Side-chain replacements in a minibinder against a bacterial plasmid stabilization protein

Target, a bacterial plasmid stabilization protein or one domain of it: MYTIVVSHSAEKDLERLPNAILKRVVIAIDGLASEPRPSGCKKLKGEKEQLYRVRIGDYRIIYMIADKIQVVDIRRIRHRKEVYE

Starting minibinder, 94 residues: MKKYKRKKRKYKRILKKIIRLAKKKLKEEPDSENAVFLRIKIRAAESLLGKMEPYFNSPDIKYIAKQMEKLLRKFAKDLKKFGVEFDLEEELNA

Predicted structure:
């Protein structure tokens, strides 16, 4: 199983969530320990880091996978409206 | 001598201390917003502790040891935010 680590930025993102959403997000994060590339995850294009995202309602969990040390690093939890192109 | 073998013992000791201190704080404030983050930190530290033997038998040990120290520094910084004082540099130099 992978070790889940949460970045400082992701901790601050989590603090802003209502309890109901926070509980759902924490459950999804915990699921990444046993399945870091779940159905519906998308790999973000990055040359040196393996960045992924998964959707939980209107939010996206952005995380990095470090397979050699078996770590999932939760980088951001972003509302879908916070992502513009 | 085998510096990675000494590092393994040191990292295990530090992780056990982190788990102990974080669990103590969680017991003091079980319903706080900090409780969610403390549970995450405890789970991460316990997971890393359980992986110490495979890590130090891996051909990637140099990379893993470097990442482990980064993770330990992050844990110490995070615990300080929760009011848990812990001198990581003293522990690393012990």
């Amino acid at each position: 199983m992978y070790t889940i680590v949460v970045s400082h930025s992701a901790e601050k993102d989590l603090e802003r969530l209502p309890n109901a959403i926070l509980k759902r997000v924490v459950i999804a994060i915990d699921g990444l320990a046993s399945e870091p590339r779940p159905s519906g995850c998308k790999k973000l294009k990055g040359e040196k880091e393996q960045l992924y995202r998964v959707r939980i309602g209107d939010y996206r969990i952005i995380y990095m996978i470090a397979d050699k040390i078996q770590v999932v690093d939760i980088r951001r939890i972003r509302h879908r409206k916070e992502v513009y192109e | 001598m085998k510096k990675y073998k000494r590092k393994k013992r040191k990292y295990k000791r530090i992780l056990k201390k982190i788990i102990r201190l974080a669990k103590k704080k969680l017991k003091e404030e079980p319903d706080s917003e900090n409780a969610v983050f403390l549970r995450i930190k405890i789970r991460a530290a316990e997971s890393l502790l359980g992986k110490m033997e495979p890590y130090f038998n891996s051909p990637d040990i140099k990379y893993i040891a470097k990442q482990m120290e980064k993770l330990l520094r992050k844990f110490a910084k995070d615990l300080k935010k929760f009011g848990v004082e812990f001198d990581l540099e003293e522990e690393l130099n012990a």

All structures and binding effects described here are computed, and would need testing in the laboratory.

The site combines a target strand bearing Thr3 and Val5, neighbouring residues Met1, Lys68, Ile69 and Gln70, and helical surfaces bearing His8, Glu11, Leu14, Glu15 and Asp30. The binder meets it mainly with its second and third helices. Each variant is compared with the baseline, the best design up to that point.

The outcome of replacing binder Lys23 with Glu is a predicted gain in binding. Neither side chain makes a lasting target contact from this position in the first helix. Elsewhere, binder Lys51 gains a hydrogen bond to target Thr3, and binder Lys81 settles against target His8. Reversing a charge in this very basic helix may ease internal repulsion, but the contacts offer no direct explanation. Glu23 is carried forward.

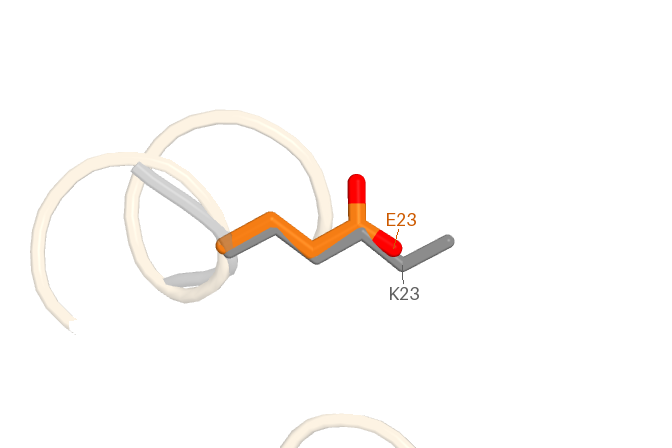
Lys23 to Glu, with the old binder laid onto the new pose, the old side chain gray and the new one orange; target residues, blue in close-ups, are too distant to appear here. Dashes in these pictures mark polar contacts in a single prediction; some don't hold up in repeat predictions, and the text doesn't count them.

With Ser47 to Gly, Leu48 to Ile and Tyr63 to Leu, the modelled association seems to deteriorate sharply. In the baseline, the first two residues lie against target Thr3 from the second helix, Ser47 also hydrogen bonding to it, while Tyr63 in the third helix rests on target Lys68. The variant cannot be placed reliably on the target. Glycine removes the hydroxyl and tends to destabilize helices, but its effect cannot be separated from the others. The baseline stands.

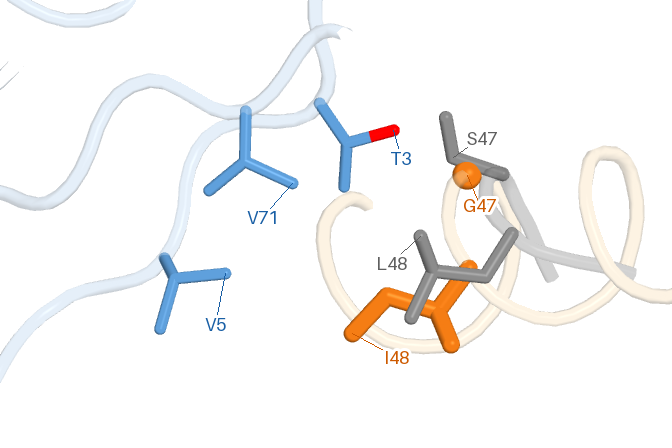
Leu48 to Ile and Ser47 to Gly, with target Thr3, Val5 and Val71.

Given Lys2 to Arg, Phe37 to Asp and Ala44 to Tyr, the binder is predicted to bind far less readily. Lys2, in the first helix, has no stable target partner. In the second helix, Phe37 covers target Glu11 and Glu15, and Ala44 just reaches target Thr3, Ile4 and Val5. No dependable arrangement emerges for the variant. Tyrosine may crowd the strand and aspartate may repel the glutamates, though this combination isolates neither effect. None is kept.

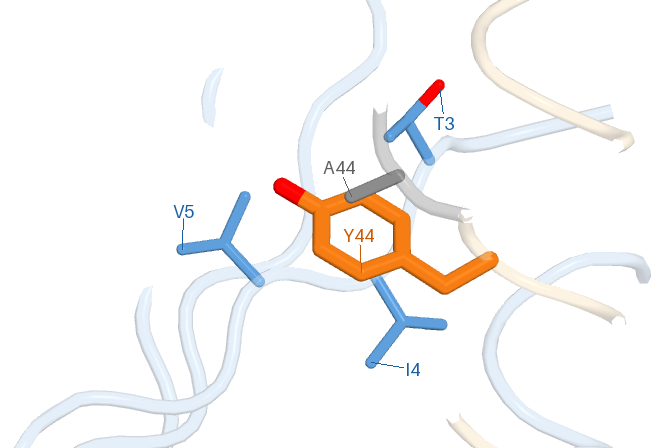
Ala44 to Tyr, with target Thr3, Ile4 and Val5.

The outcome of Lys81 to Arg, in the third helix, is a computed gain in binding. Lysine only leans on target His8, whereas arginine also hydrogen bonds to it and forms a salt bridge with target Glu11. The broad guanidinium group plausibly suits a spot with two polar partners in reach. Binder Lys74 also acquires a salt bridge with target Asp73. Arg81 joins the baseline.

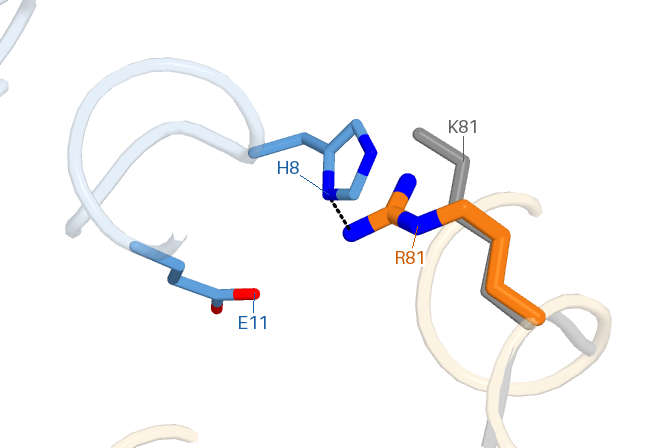
Lys81 to Arg, with target His8 and Glu11.

With Ala44 to Asp, the predicted association deteriorates greatly. The alanine methyl grazes target Thr3, Ile4 and Val5, and the aspartate variant has no trustworthy docked position. A larger, charged group probably has too little room and too little access to water so close to the strand. Ala44 stays.

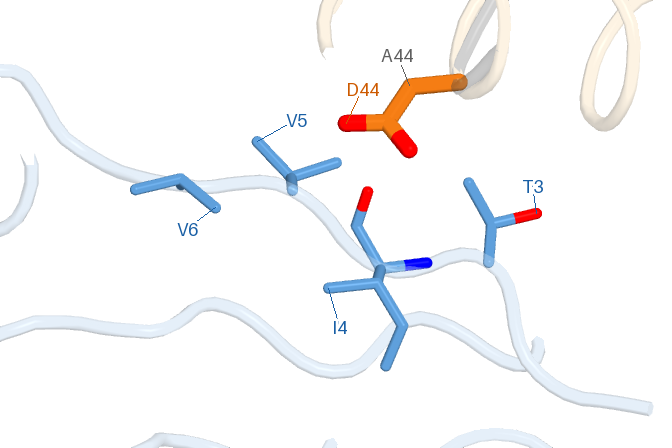
Ala44 to Asp, with the variant laid onto the earlier design's pose, beside target Thr3, Ile4, Val5 and Val6.

After Tyr55 to Phe, in the second helix, the binder is expected to bind much as before. Tyrosine lies against target Ile69 and hydrogen bonds to its backbone, while phenylalanine keeps only the nonpolar contact. This suggests that the hydroxyl adds little here. The baseline keeps Tyr55.

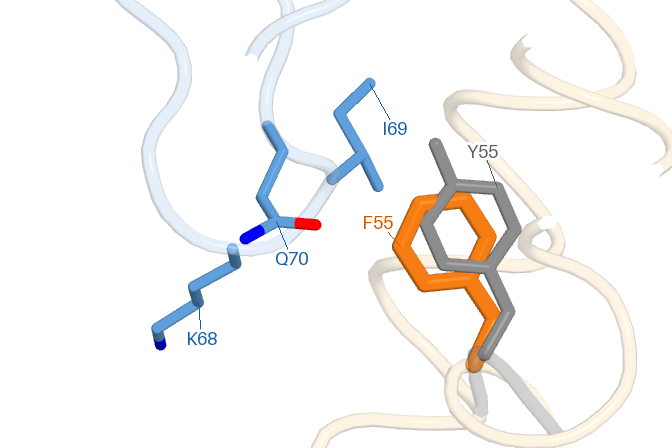
Tyr55 to Phe, with target Lys68, Ile69 and Gln70.

The outcome of Lys51 to Glu is a large predicted loss of binding. From the second helix, lysine hydrogen bonds to target Thr3 and the backbone of target Met1, and lies along target Gln70. The variant's placement is too uncertain to assign contacts. A carboxylate cannot donate hydrogen bonds as lysine does, which may account for the loss. Lys51 is retained.

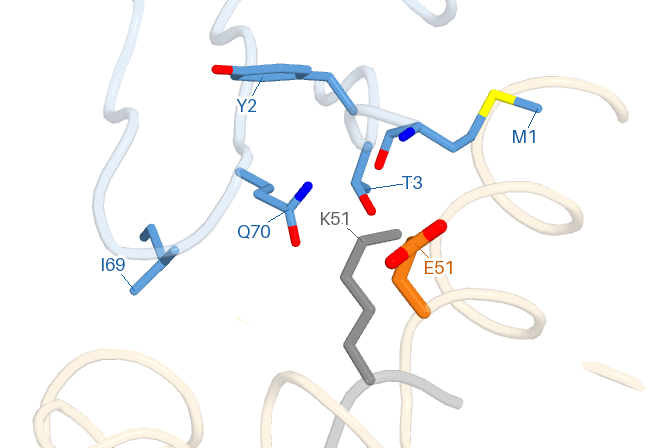
Lys51 to Glu, with target Met1, Thr3 and Gln70 among the residues drawn.

With Phe82 to Tyr, in the third helix, the modelled association seems to improve. Phenylalanine scarcely reaches target Glu11, but tyrosine presses against it and forms a hydrogen bond. Binder Lys41 and Arg81 lose their salt bridges to that glutamate, and Lys41 also loses a hydrogen bond to the backbone of target Val6. The new interaction apparently outweighs these losses, and Tyr82 is carried forward.

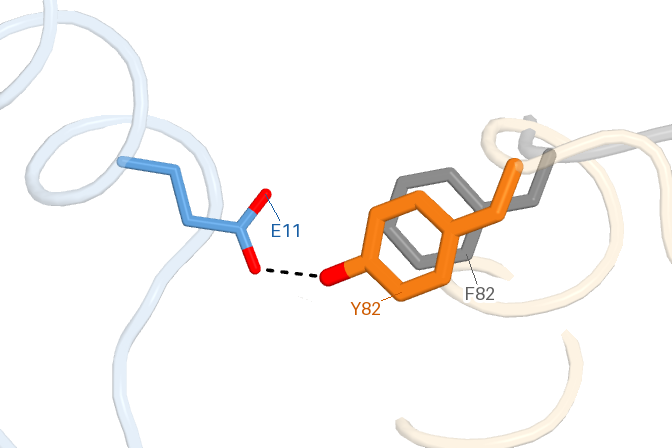
Phe82 to Tyr, with target Glu11.

Given Ile40 to Phe, in the second helix, the binder is predicted to bind more readily. Isoleucine only brushes target Val6, whereas the ring nestles among target Ile4, Val6, Val26 and Ile29, probably filling a hydrophobic hollow between strand and helix. Binder Gln67 now meets target Ile69, and binder Lys74 trades its salt bridge with target Asp73 for contact with target Val5 and a hydrogen bond to the Val6 backbone. Phe40 enters the baseline.

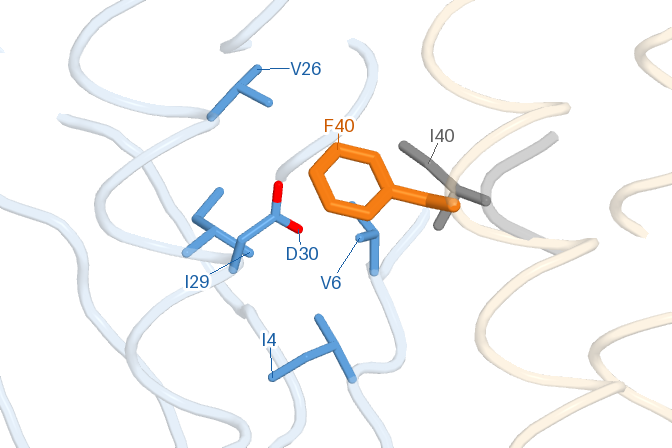
Ile40 to Phe, with target Ile4, Val6, Val26, Ile29 and Asp30.

The outcome of Leu48 to Gln is a large computed loss of binding. Glutamine preserves leucine's contact with target Thr3 and even adds a hydrogen bond, but binder Ile64 parts from target Ile69 and binder Phe75 from target Val5. A polar amide here may disturb the surrounding hydrophobic packing at a cost the new bond cannot repay. Leu48 stays.

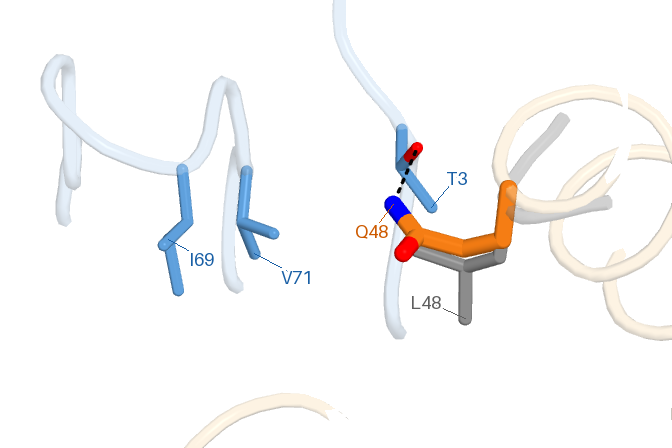
Leu48 to Gln, with target Thr3, Ile69 and Val71.

With Phe37 to Lys, Lys51 to Leu and Tyr63 to Gln, the predicted association deteriorates severely. Lys37 gains a salt bridge with target Glu15 but lacks the ring's contact with target Leu14. Leu51 gives up the hydrogen bond to target Met1 and the contact with target Gln70, hardly touching the target. Gln63 hydrogen bonds to target Lys68 where tyrosine lay against it. Binder Ile64 and Arg81 lose interactions too. The new polar contacts appear insufficient compensation, though no single replacement can be blamed. The baseline is unchanged.

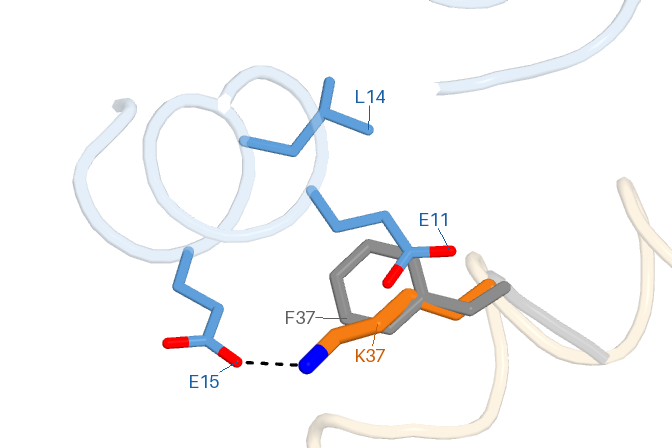
Phe37 to Lys, with target Glu11, Leu14 and Glu15.

After Lys66 to Glu, in the third helix, the binder is expected to bind about as readily as before. Neither residue engages the target consistently, which probably explains why the charge reversal is tolerated. It is not carried forward.

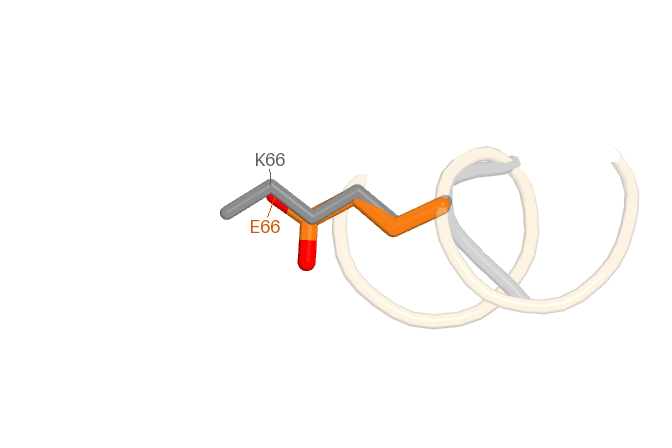
Lys66 to Glu, with no target residue near enough to draw.

The outcome of Glu33 to Pro, in a binder loop, is no real change in predicted binding. Glutamate sits near the like charge of target Glu15, while proline has no persistent target contact. The repulsion removed may be weak, perhaps because water screens it. Glu33 remains.

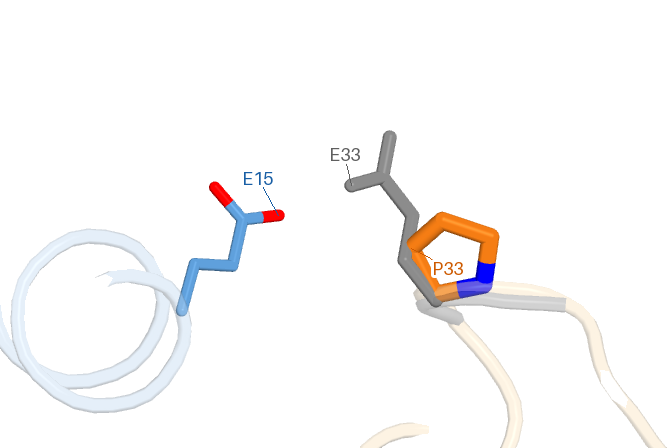
Glu33 to Pro, with target Glu15.

With Asp78 to Glu, in the third helix, the modelled association seems to deteriorate. Both side chains place a negative charge near target Glu11, and in the variant binder Leu71 loses contact with target Val5. The longer acid may be harder to accommodate there, although its own contacts do not explain the difference. Asp78 is retained.

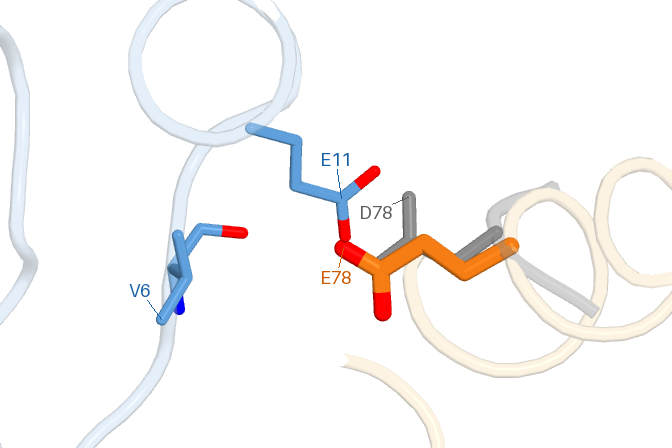
Asp78 to Glu, with target Val6 and Glu11.

Given Tyr82 to Phe, the binder is predicted to bind less readily. The hydrogen bond and close packing with target Glu11 disappear. Binder Lys41 recovers its bonds to target Glu11 and Val6, and binder Lys74 returns from the Val6 backbone to target Asp73, evidently without making up the loss. This reversal supports the value of the hydroxyl with Phe40 present, and Tyr82 stays.

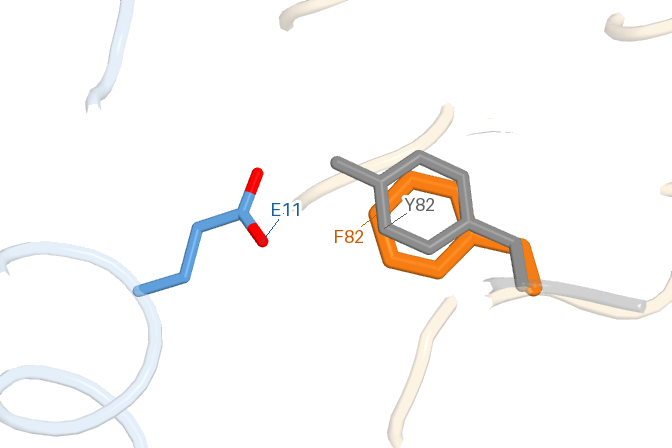
Tyr82 to Phe, with target Glu11.

The outcome of Phe37 to Asp alone is a computed loss of binding. The ring spans target Glu11, Leu14 and Glu15, whereas aspartate touches only Glu11 and brings a like charge to it. Binder Gln67 also leaves target Ile69, and binder Lys74 again switches to target Asp73. Both aspartate and the earlier lysine miss Leu14, suggesting that nonpolar coverage matters even on this acidic helix. Phe37 is kept.

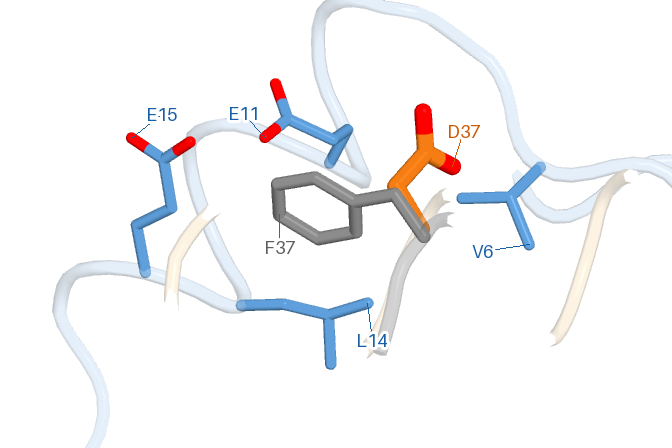
Phe37 to Asp, with target Val6, Glu11, Leu14 and Glu15.

With Val36 to Leu, Ile61 to Lys and Met68 to Leu, the modelled association seems to improve. Leu36 in the second helix rests on target Val26, and Leu68 in the third on target Ile69, residues their predecessors only skimmed. Position 61, also in the third helix, has no regular target partner either way. Binder Phe40 loses contact with target Ile4, and binder Gln67 with target Ile69. Closer packing by the leucines is a plausible cause, but the individual contributions are unresolved. All three are carried forward.

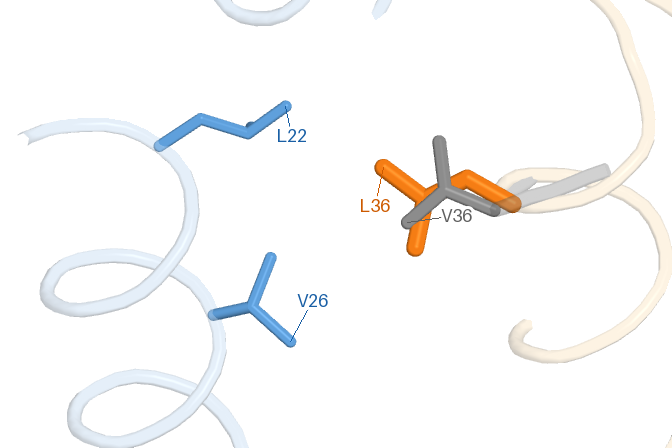
Val36 to Leu, with target Leu22 and Val26.

This last variant is the best overall, with a confidently modelled interface and far better predicted binding than the starting design. It carries Lys23 to Glu, Val36 to Leu, Ile40 to Phe, Ile61 to Lys, Met68 to Leu, Lys81 to Arg and Phe82 to Tyr.

Final sequence: MKKYKRKKRKYKRILKKIIRLAEKKLKEEPDSENALFLRFKIRAAESLLGKMEPYFNSPDKKYIAKQLEKLLRKFAKDLKRYGVEFDLEEELNA

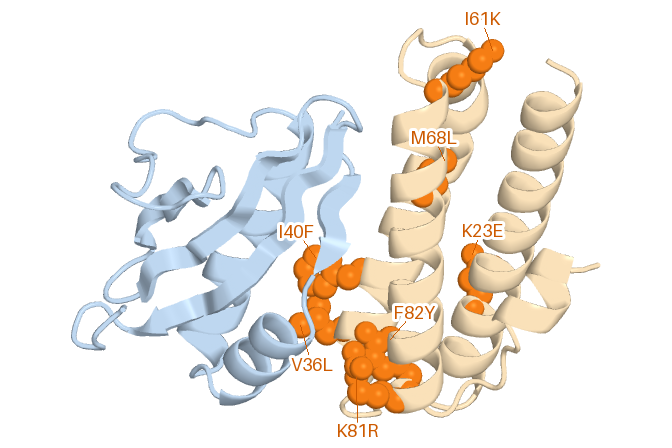
The final complex, with the target pale blue, the binder pale orange and side chains that differ from the start as orange spheres.

The predictions favor a binder that covers this target's nonpolar patches closely. That means phenylalanine at binder position 40 against target Val6 and Ile29, phenylalanine at 37 over target Leu14, leucine at 48 beside target Thr3, and a small, uncharged residue such as alanine at 44 facing the strand. In the final model, this layer extends through binder Leu36 on target Val26, binder Tyr55, Ile64 and Leu68 on target Ile69, and binder Leu71 and Phe75 on target Val5. Of these, only position 55 is varied alone, and there either tyrosine or phenylalanine serves.

Around that layer, the predictions favor well-placed hydrogen bond donors: lysine at binder position 51 for the target Met1 backbone, arginine at 81 for target His8, and tyrosine at 82 for target Glu11. Binder Ser47 on target Thr3, binder Arg43 on target Asp30, and binder Asp60 and Tyr63 on target Lys68 persist from the start, though their separate worth is untested. The predictions argue against acids at binder positions 37, 44 and 51, a longer acid at 78, and giving up hydrophobic packing for an added polar contact, as with glutamine at 48.